The problem at this site is to cover a mixed surface, where an exposed tryptophan and open backbone lie among acidic and basic side chains. The target is a cupredoxin-like domain-containing protein from Alicyclobacillus, and the binder is a nanobody. Every structure and outcome here is a prediction, and none rests on measurement.

Target: MPRWMAAAAVCLVCVFPANAEAAARTVEIQATDQGFVPANVIAMVDQPIHLHVVNKGTRVHQFSIPFYRIFSRNLGPGEVTDIEFAPWTQGRYEMASDPGGNMSPEFRGWFIVTDQK

Starting nanobody: QVQLVESGGGLVRPGGSLRLSCAASGSTFGINIMGWYRQAPGKQRELVARIKNDGSIKYADSVKGRFTISRDNAKNAVYLQMNSLKPEDTAVYYCNARSFSPGHKFYWGQGTQVTVSS

In silico complex, binder last:
């Protein structure tokens, strides 16, 4: 009874999540206490994108793109949110952190959607 | 909350035709856009065609003139007629639905293989 045979049973979980064969390219976004890093994200119309947002700050932050009706929960330090979608309208759209939900974001960035590579 | 069920994939010779079907079920009220994406091994998933509730349609340049998307809003179903198939059309085809209410939701089917082989 090899030890690697027992590890194979654990790999059952790895197969399901890992077989998201690049449905979308991943963009890492850090919410810091001073703003988003990167502050500008470029996407293509109708191309799936995966936003991996992590709070690297010491305060509560949030991630939103209001035009696309994307609003994350509040993120405590070290917390993450994952968002997958495909934008359908080219343009320049605000990304924001508004943990108070009062339409007074603490900082902004830009989500830029092009229709050319 | 929304389930997409695809059918119609298969093996076909170059120049042949296939018709893909996809039906949405579950909480379908807010679905505004349905469409088809495809993914070949080692490539990113790319748009093939999509249709909005208002009937507006977009095709990828590589399929324009050969593929036709249509929608039955009453059934929340979308169809892709694929004519004049080429080996480069070989991919897994995924049905996609985008719902704006409540909030933004983005749904995939499980995929159906289309293989165009001489």
């Amino acid at each position: 009874m090899p030890r690697w045979m027992a590890a194979a049973a654990v790999c059952l979980v790895c197969v399901f999540p890992a077989n998201a064969e690049a449905a979308a390219r991943t963009v890492e976004i850090q919410a810091t206490d001073q703003g988003f890093v990167p502050a500008n994200v470029i996407a293509m119309v109708d191309q799936p994108i995966h936003l991996h947002v992590v709070n690297k700050g010491t305060r509560v932050h949030q991630f939103s793109i209001p035009f696309y009706r994307i609003f994350s929960r509040n993120l405590g330090p070290g917390e993450v949110t994952d968002i997958e979608f495909a934008p359908w309208t080219q343009g320049r759209y605000e990304m924001a952190s508004d943990p108070g939900g009062n339409m007074s974001p603490e900082f902004r960035g830009w989500f830029i959607v092009t229709d050319q590579k | 909350q929304v389930q997409l069920v695809e059918s119609g994939g298969g093996l076909v010779r170059p120049g042949g035709s296939l018709r893909l079907s996809c039906a949405a079920s579950g909480s379908t009220f807010g679905i505004n856009i349905m469409g088809w994406y495809r993914q070949a091994p080692g490539k990113q998933r790319e748009l093939v065609a999509r249709i909005k509730n208002d009937g507006s349609i977009k095709y990828a340049d590589s399929v324009k003139g050969r593929f036709t998307i249509s929608r039955d809003n009453a059934k929340n179903a979308v169809y892709l007629q694929m004519n004049s198939l080429k080996p480069e059309d070989t991919a897994v085809y995924y049905c996609n639905a985008r719902s704006f209410s409540p909030g933004h939701k983005f749904y995939w089917g499980q995929g159906t293989q289309v293989t165009v082989s001489s």

Numbering is sequential along each chain, not by an antibody scheme. Initially, binder Arg50, Lys58 and Arg98 form salt bridges with target Asp46, while binder Ile33, Phe100 and His104 lie against target Trp88. Edits are always in the binder, and each variant is compared with the parent, the best design so far.

## Variant 1

With p.Ile33Met, p.Phe100Tyr, p.Ser101Glu and p.Gly103Asn, predicted binding is reduced. The first two alter contacts with target Trp88, while the others affect CDR3 positions that contribute little contact. No reliable pose emerges, so the cause is unclear.

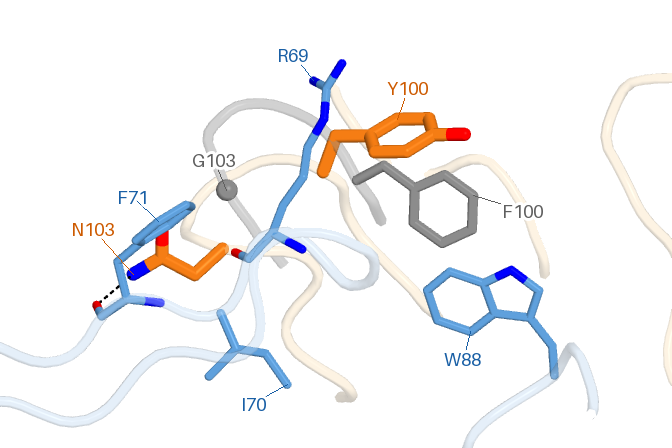
Edits p.Gly103Asn and p.Phe100Tyr near target Arg69, Ile70, Phe71 and Trp88, with old side chains gray, new ones orange and target residues blue. The close-ups each come from a single predicted structure, whose polar contacts are dashed; the description keeps to bonds found in a majority of the models.

## Variant 2

The edit p.Lys52Tyr is strongly disfavored by the calculation. This CDR2 lysine only grazes target Trp88, and the tyrosine variant cannot be placed with confidence. So light a contact does not explain the drop.

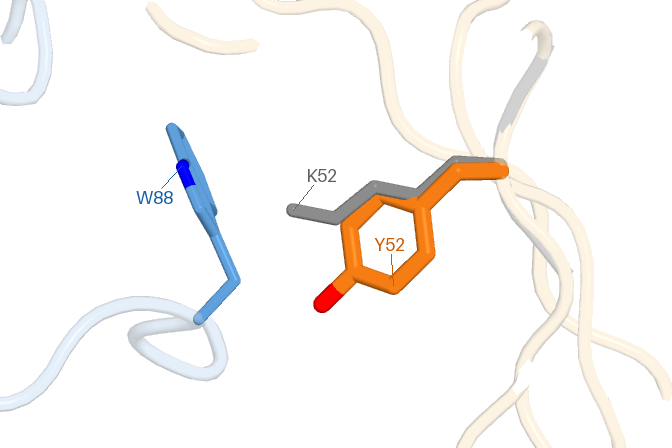
Edit p.Lys52Tyr beside target Trp88, overlaid on the parent's pose.

## Variant 3

In CDR3, p.Phe106Val is predicted to impair binding. The parent's ring rests across target Glu84, Phe85 and Ala86. The new pose is uncertain, but a short, branched valine probably cannot span that stretch.

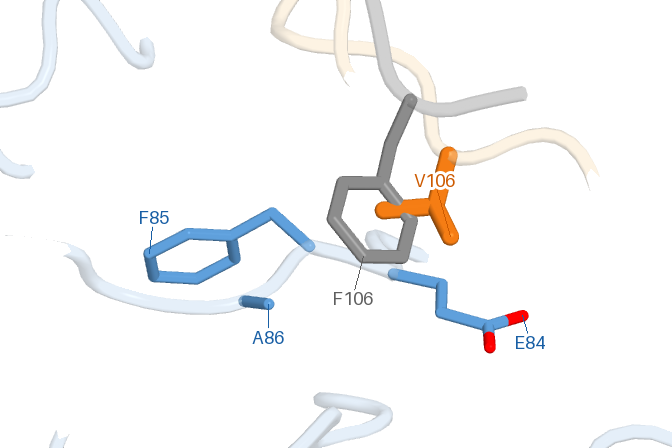
Edit p.Phe106Val with target Glu84, Phe85 and Ala86.

## Variant 4

At the same position, p.Phe106Glu comes out far behind in the prediction, without a dependable pose. Glutamate would replace a nonpolar contact with a negative charge beside target Glu84, so repulsion and the cost of shedding water are plausible causes.

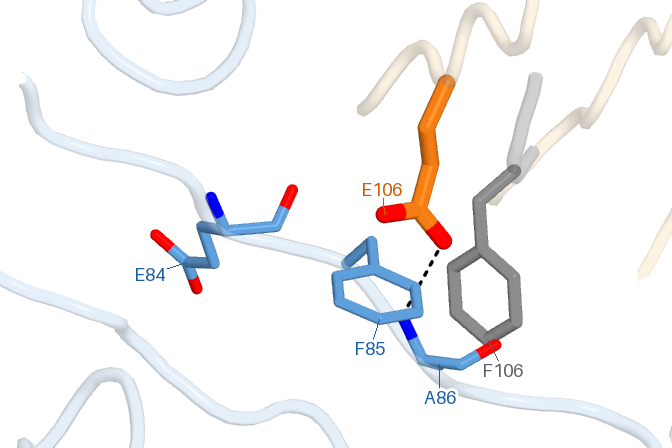
Edit p.Phe106Glu with target Glu84, Phe85 and Ala86.

## Variant 5

Combining p.Phe100Tyr, p.Ser101Glu, p.Gly103Asn and p.Phe106Glu greatly reduces predicted binding. The pose is again unresolved. Glu106 is damaging enough alone, so this says little about the other three CDR3 edits.

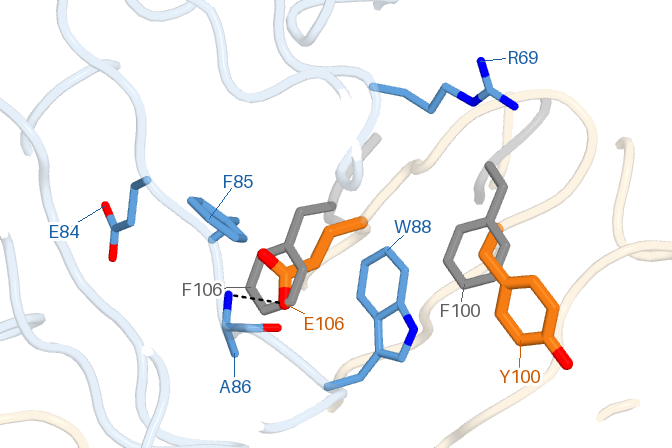
Edits p.Phe106Glu and p.Phe100Tyr with target Arg69, Glu84, Phe85, Ala86 and Trp88.

## Variant 6

The CDR2 edit p.Lys58Ser underperforms badly in silico. Serine has neither the charge nor the reach to keep the lysine's salt bridge to target Asp46. That pairing appears important, although no trustworthy pose shows what happens without it.

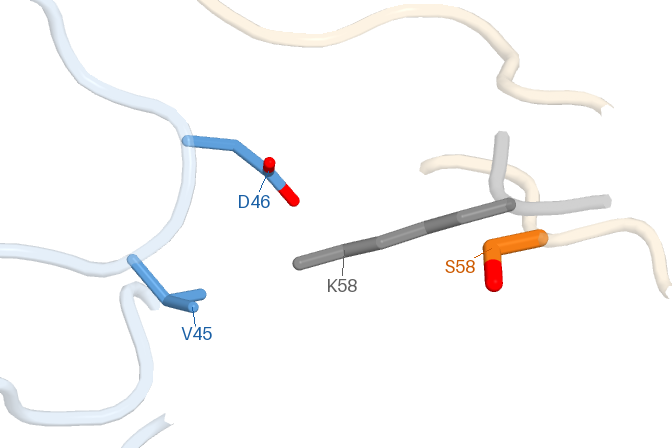
Edit p.Lys58Ser with target Val45 and Asp46.

## Variant 7

Together, p.Arg50His, p.Asn53Asp and p.Phe106Met are predicted to improve binding, and this becomes the parent. Met106 covers target Glu84, Phe85 and Ala86 as phenylalanine did, suggesting that a long nonpolar side chain suffices. His50 trades a salt bridge for a faint contact with target Asp46, and position 53 still has no consistent partner.

Binder Arg98 now also packs against target Ala86, while binder Ile33 leaves target Trp88 and binder Trp108 loses its hydrogen bond to target Glu84. These mixed changes do not identify which edit helps.

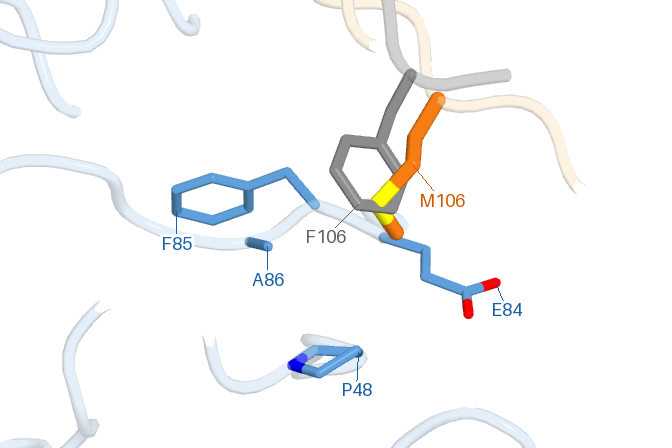
Edit p.Phe106Met with target Pro48, Glu84, Phe85 and Ala86.

## Variant 8

The set p.His50Pro, p.Arg98Tyr, p.Phe100Ile and p.Ser101Arg falls far behind in the prediction, with no convincing pose. Tyrosine cannot reproduce binder Arg98's salt bridge to target Asp46. But proline may also distort CDR2, isoleucine removes a ring from target Trp88, and the new arginine sits near target Arg69, so there are several suspects.

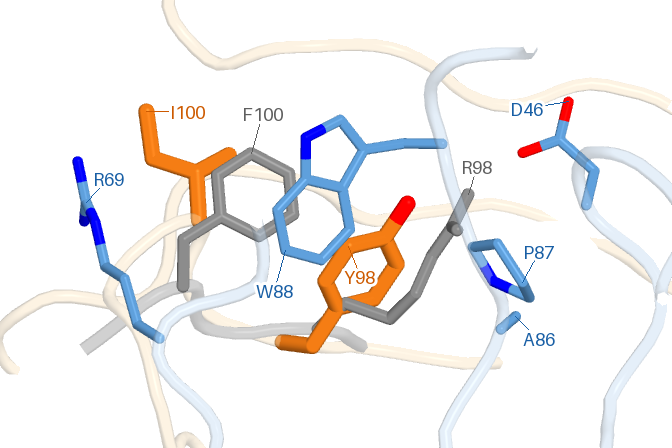
Edits p.Arg98Tyr and p.Phe100Ile with target Asp46, Arg69, Ala86, Pro87 and Trp88, overlaid on the parent's pose.

## Variant 9

Predicted binding drops sharply with p.Phe100Tyr, p.Pro102Asp and p.His104Leu. In the parent, positions 100 and 104 both meet target Trp88, and Pro102 brushes target Arg69. Removing proline could loosen CDR3, but the pose is too uncertain to assign blame.

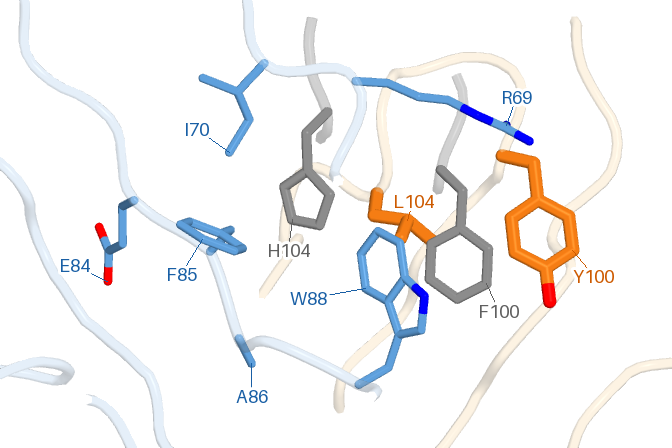
Edits p.His104Leu and p.Phe100Tyr with target Arg69, Ile70, Phe85 and Trp88, overlaid on the parent's pose.

## Variant 10

The combination p.Asn32Phe, p.Ser56Thr, p.Gly103Asn and p.His104Val is favored by the calculation and is carried forward. In CDR1, Phe32 reaches target Trp88 where asparagine had no steady partner, and neighboring Ile33 returns to that ring. Val104 keeps the contacts with target Phe85 and Trp88 and adds Ile70, while binder Phe100 gains packing against target Arg69.

Positions 56 and 103 remain largely uninvolved. Better nonpolar coverage is a reasonable explanation, though no edit is isolated.

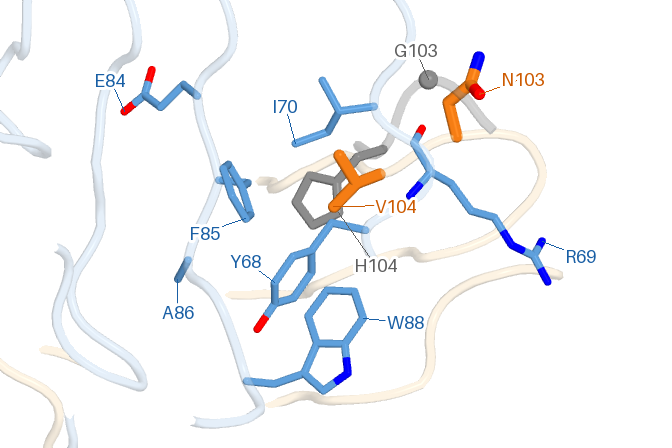
Edits p.His104Val and p.Gly103Asn with target Arg69, Ile70, Phe85 and Trp88.

## Variant 11

With p.Phe32Leu, p.Ile33Leu, p.Arg98Leu and p.Phe100Trp, predicted binding is much reduced, and the pose shifts. Leu32 disengages from target Trp88, Leu33 only skims it, and Trp100 keeps just target Arg69. Leu98 forfeits both the salt bridge to target Asp46 and the hydrogen bond to target Ala86's backbone. Packing and polar anchoring suffer together, so their shares cannot be separated.

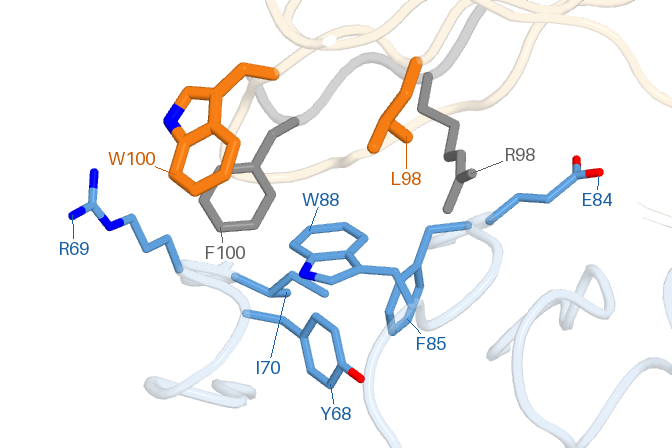
Edits p.Phe100Trp and p.Arg98Leu with target Tyr68, Arg69, Phe85 and Trp88, with the parent overlaid on the new pose.

## Variant 12

The edits p.Ile33Met, p.Lys58His, p.Phe100Tyr and p.Val104Met are heavily disfavored by the calculation, leaving no credible pose. Three alter contacts with target Trp88. The mostly neutral His58 is also a poor partner for target Asp46, which fits the serine result without proving the cause.

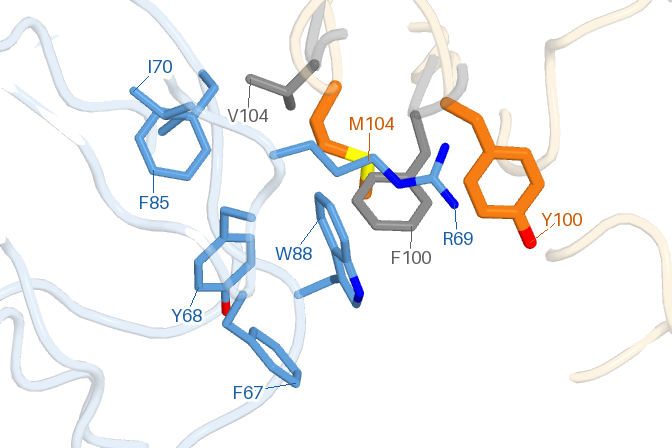
Edits p.Val104Met and p.Phe100Tyr with target Tyr68, Arg69, Ile70, Phe85 and Trp88, overlaid on the parent's pose.

## Variant 13

On its own, p.Ser101Pro underperforms in silico. Serine's marginal contact with target Arg69 disappears, while binder Asn103 gains a hydrogen bond to the backbone of target Phe71. These changes hardly explain the result; proline may constrain CDR3 unfavorably.

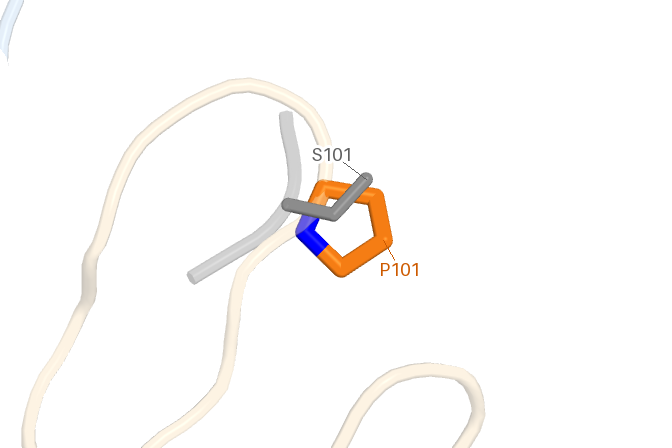
Edit p.Ser101Pro, with the parent overlaid on the new pose and no target residue close enough to draw.

## Variant 14

The single edit p.Phe100Tyr comes out ahead in the prediction and joins the parent. Tyrosine stays against target Arg69 and Trp88 but drops the contact with Tyr68. Its hydroxyl might suit a partly exposed position, though the contacts show no clear reason for the gain. This edit also appears in several losing combinations, so a group's result is a poor guide to each member.

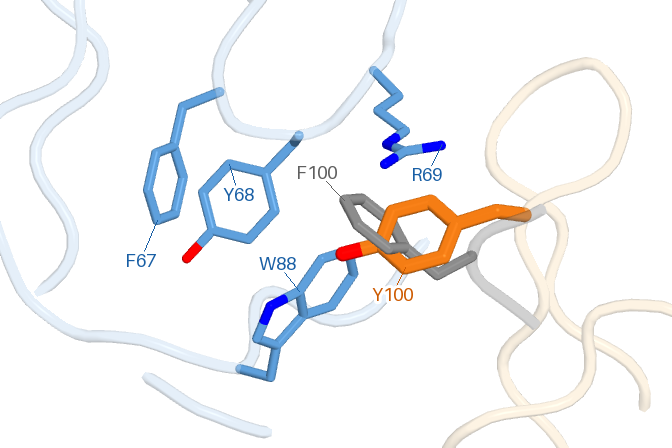
Edit p.Phe100Tyr with target Phe67, Tyr68, Arg69 and Trp88.

## Variant 15

In CDR1, p.Phe32Arg is predicted to impair binding severely. Arginine fails to replace the ring's contact with target Trp88, and binder Ile33 loses that contact too. Binder Arg98's hydrogen bond to target Ala86 and binder Tyr100's packing on target Arg69 also go. New contacts from binder Gln44 and Pro102 do not compensate, suggesting that Phe32 helps seat the wider interface.

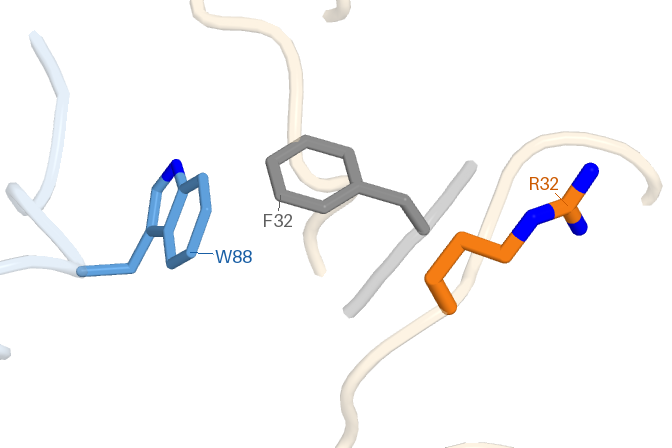
Edit p.Phe32Arg beside target Trp88.

## Variant 16

The reversion p.Asn103Gly improves predicted binding and is kept. It gives up the parent's hydrogen bond to target Phe71's backbone, and glycine only brushes target Arg69. Binder Tyr100 loses target Arg69, and binder Val104 loses target Ile70 and Phe85.

In exchange, binder Pro102 packs against target Arg69, binder Lys105 hydrogen-bonds to target Tyr68's backbone, and binder Arg98 adds packing on target Asp46. Glycine's flexibility may let CDR3 settle more comfortably.

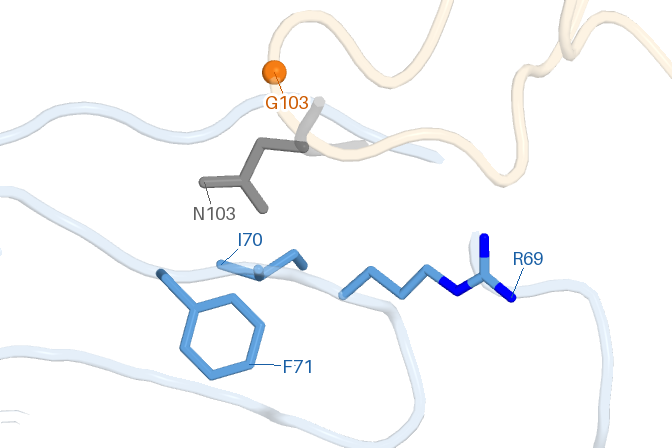
Edit p.Asn103Gly with target Arg69, Ile70 and Phe71.

## What the predictions favor

Variant 16 is the best overall, with a confidently modelled interface and predicted binding far better than the start. It carries p.Asn32Phe, p.Arg50His, p.Asn53Asp, p.Ser56Thr, p.Phe100Tyr, p.His104Val and p.Phe106Met.

Final nanobody: QVQLVESGGGLVRPGGSLRLSCAASGSTFGIFIMGWYRQAPGKQRELVAHIKDDGTIKYADSVKGRFTISRDNAKNAVYLQMNSLKPEDTAVYYCNARSYSPGVKMYWGQGTQVTVSS

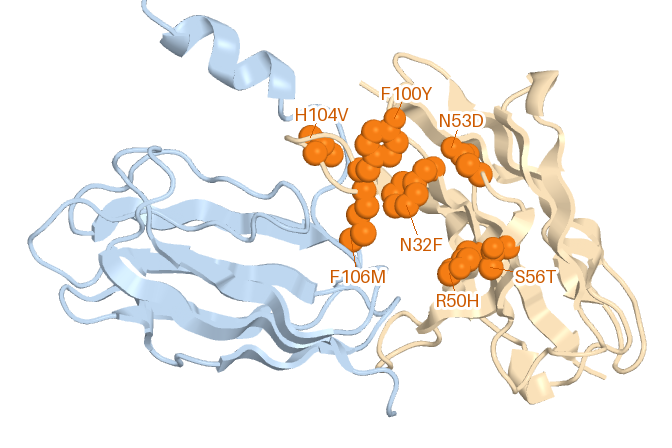
The final complex, with the target pale blue, the binder pale orange and side chains that differ from the start as orange spheres.

The predictions favor positive side chains at binder positions 58 and 98 to pair with target Asp46, while the arginine at 50 appears dispensable. Target Trp88 is well served by nonpolar packing from binder Phe32 and Ile33, joined by Lys105, which also covers target Ile70 and Phe85. Position 106 suits a sizeable nonpolar residue, methionine or phenylalanine, over target Glu84 to Ala86.

In CDR3, the calculation prefers Tyr100 and Gly103, although neither is a main contact in the final model. Framework residues Tyr37, Gln39, Arg45, Leu47 and Trp108 hold the target around Ala22, Ala23 and Asp46 to Pro48, but remain untested.

The single edits argue against arginine at 32, tyrosine at 52, serine at 58, proline at 101, asparagine at 103, and valine or especially glutamate at 106.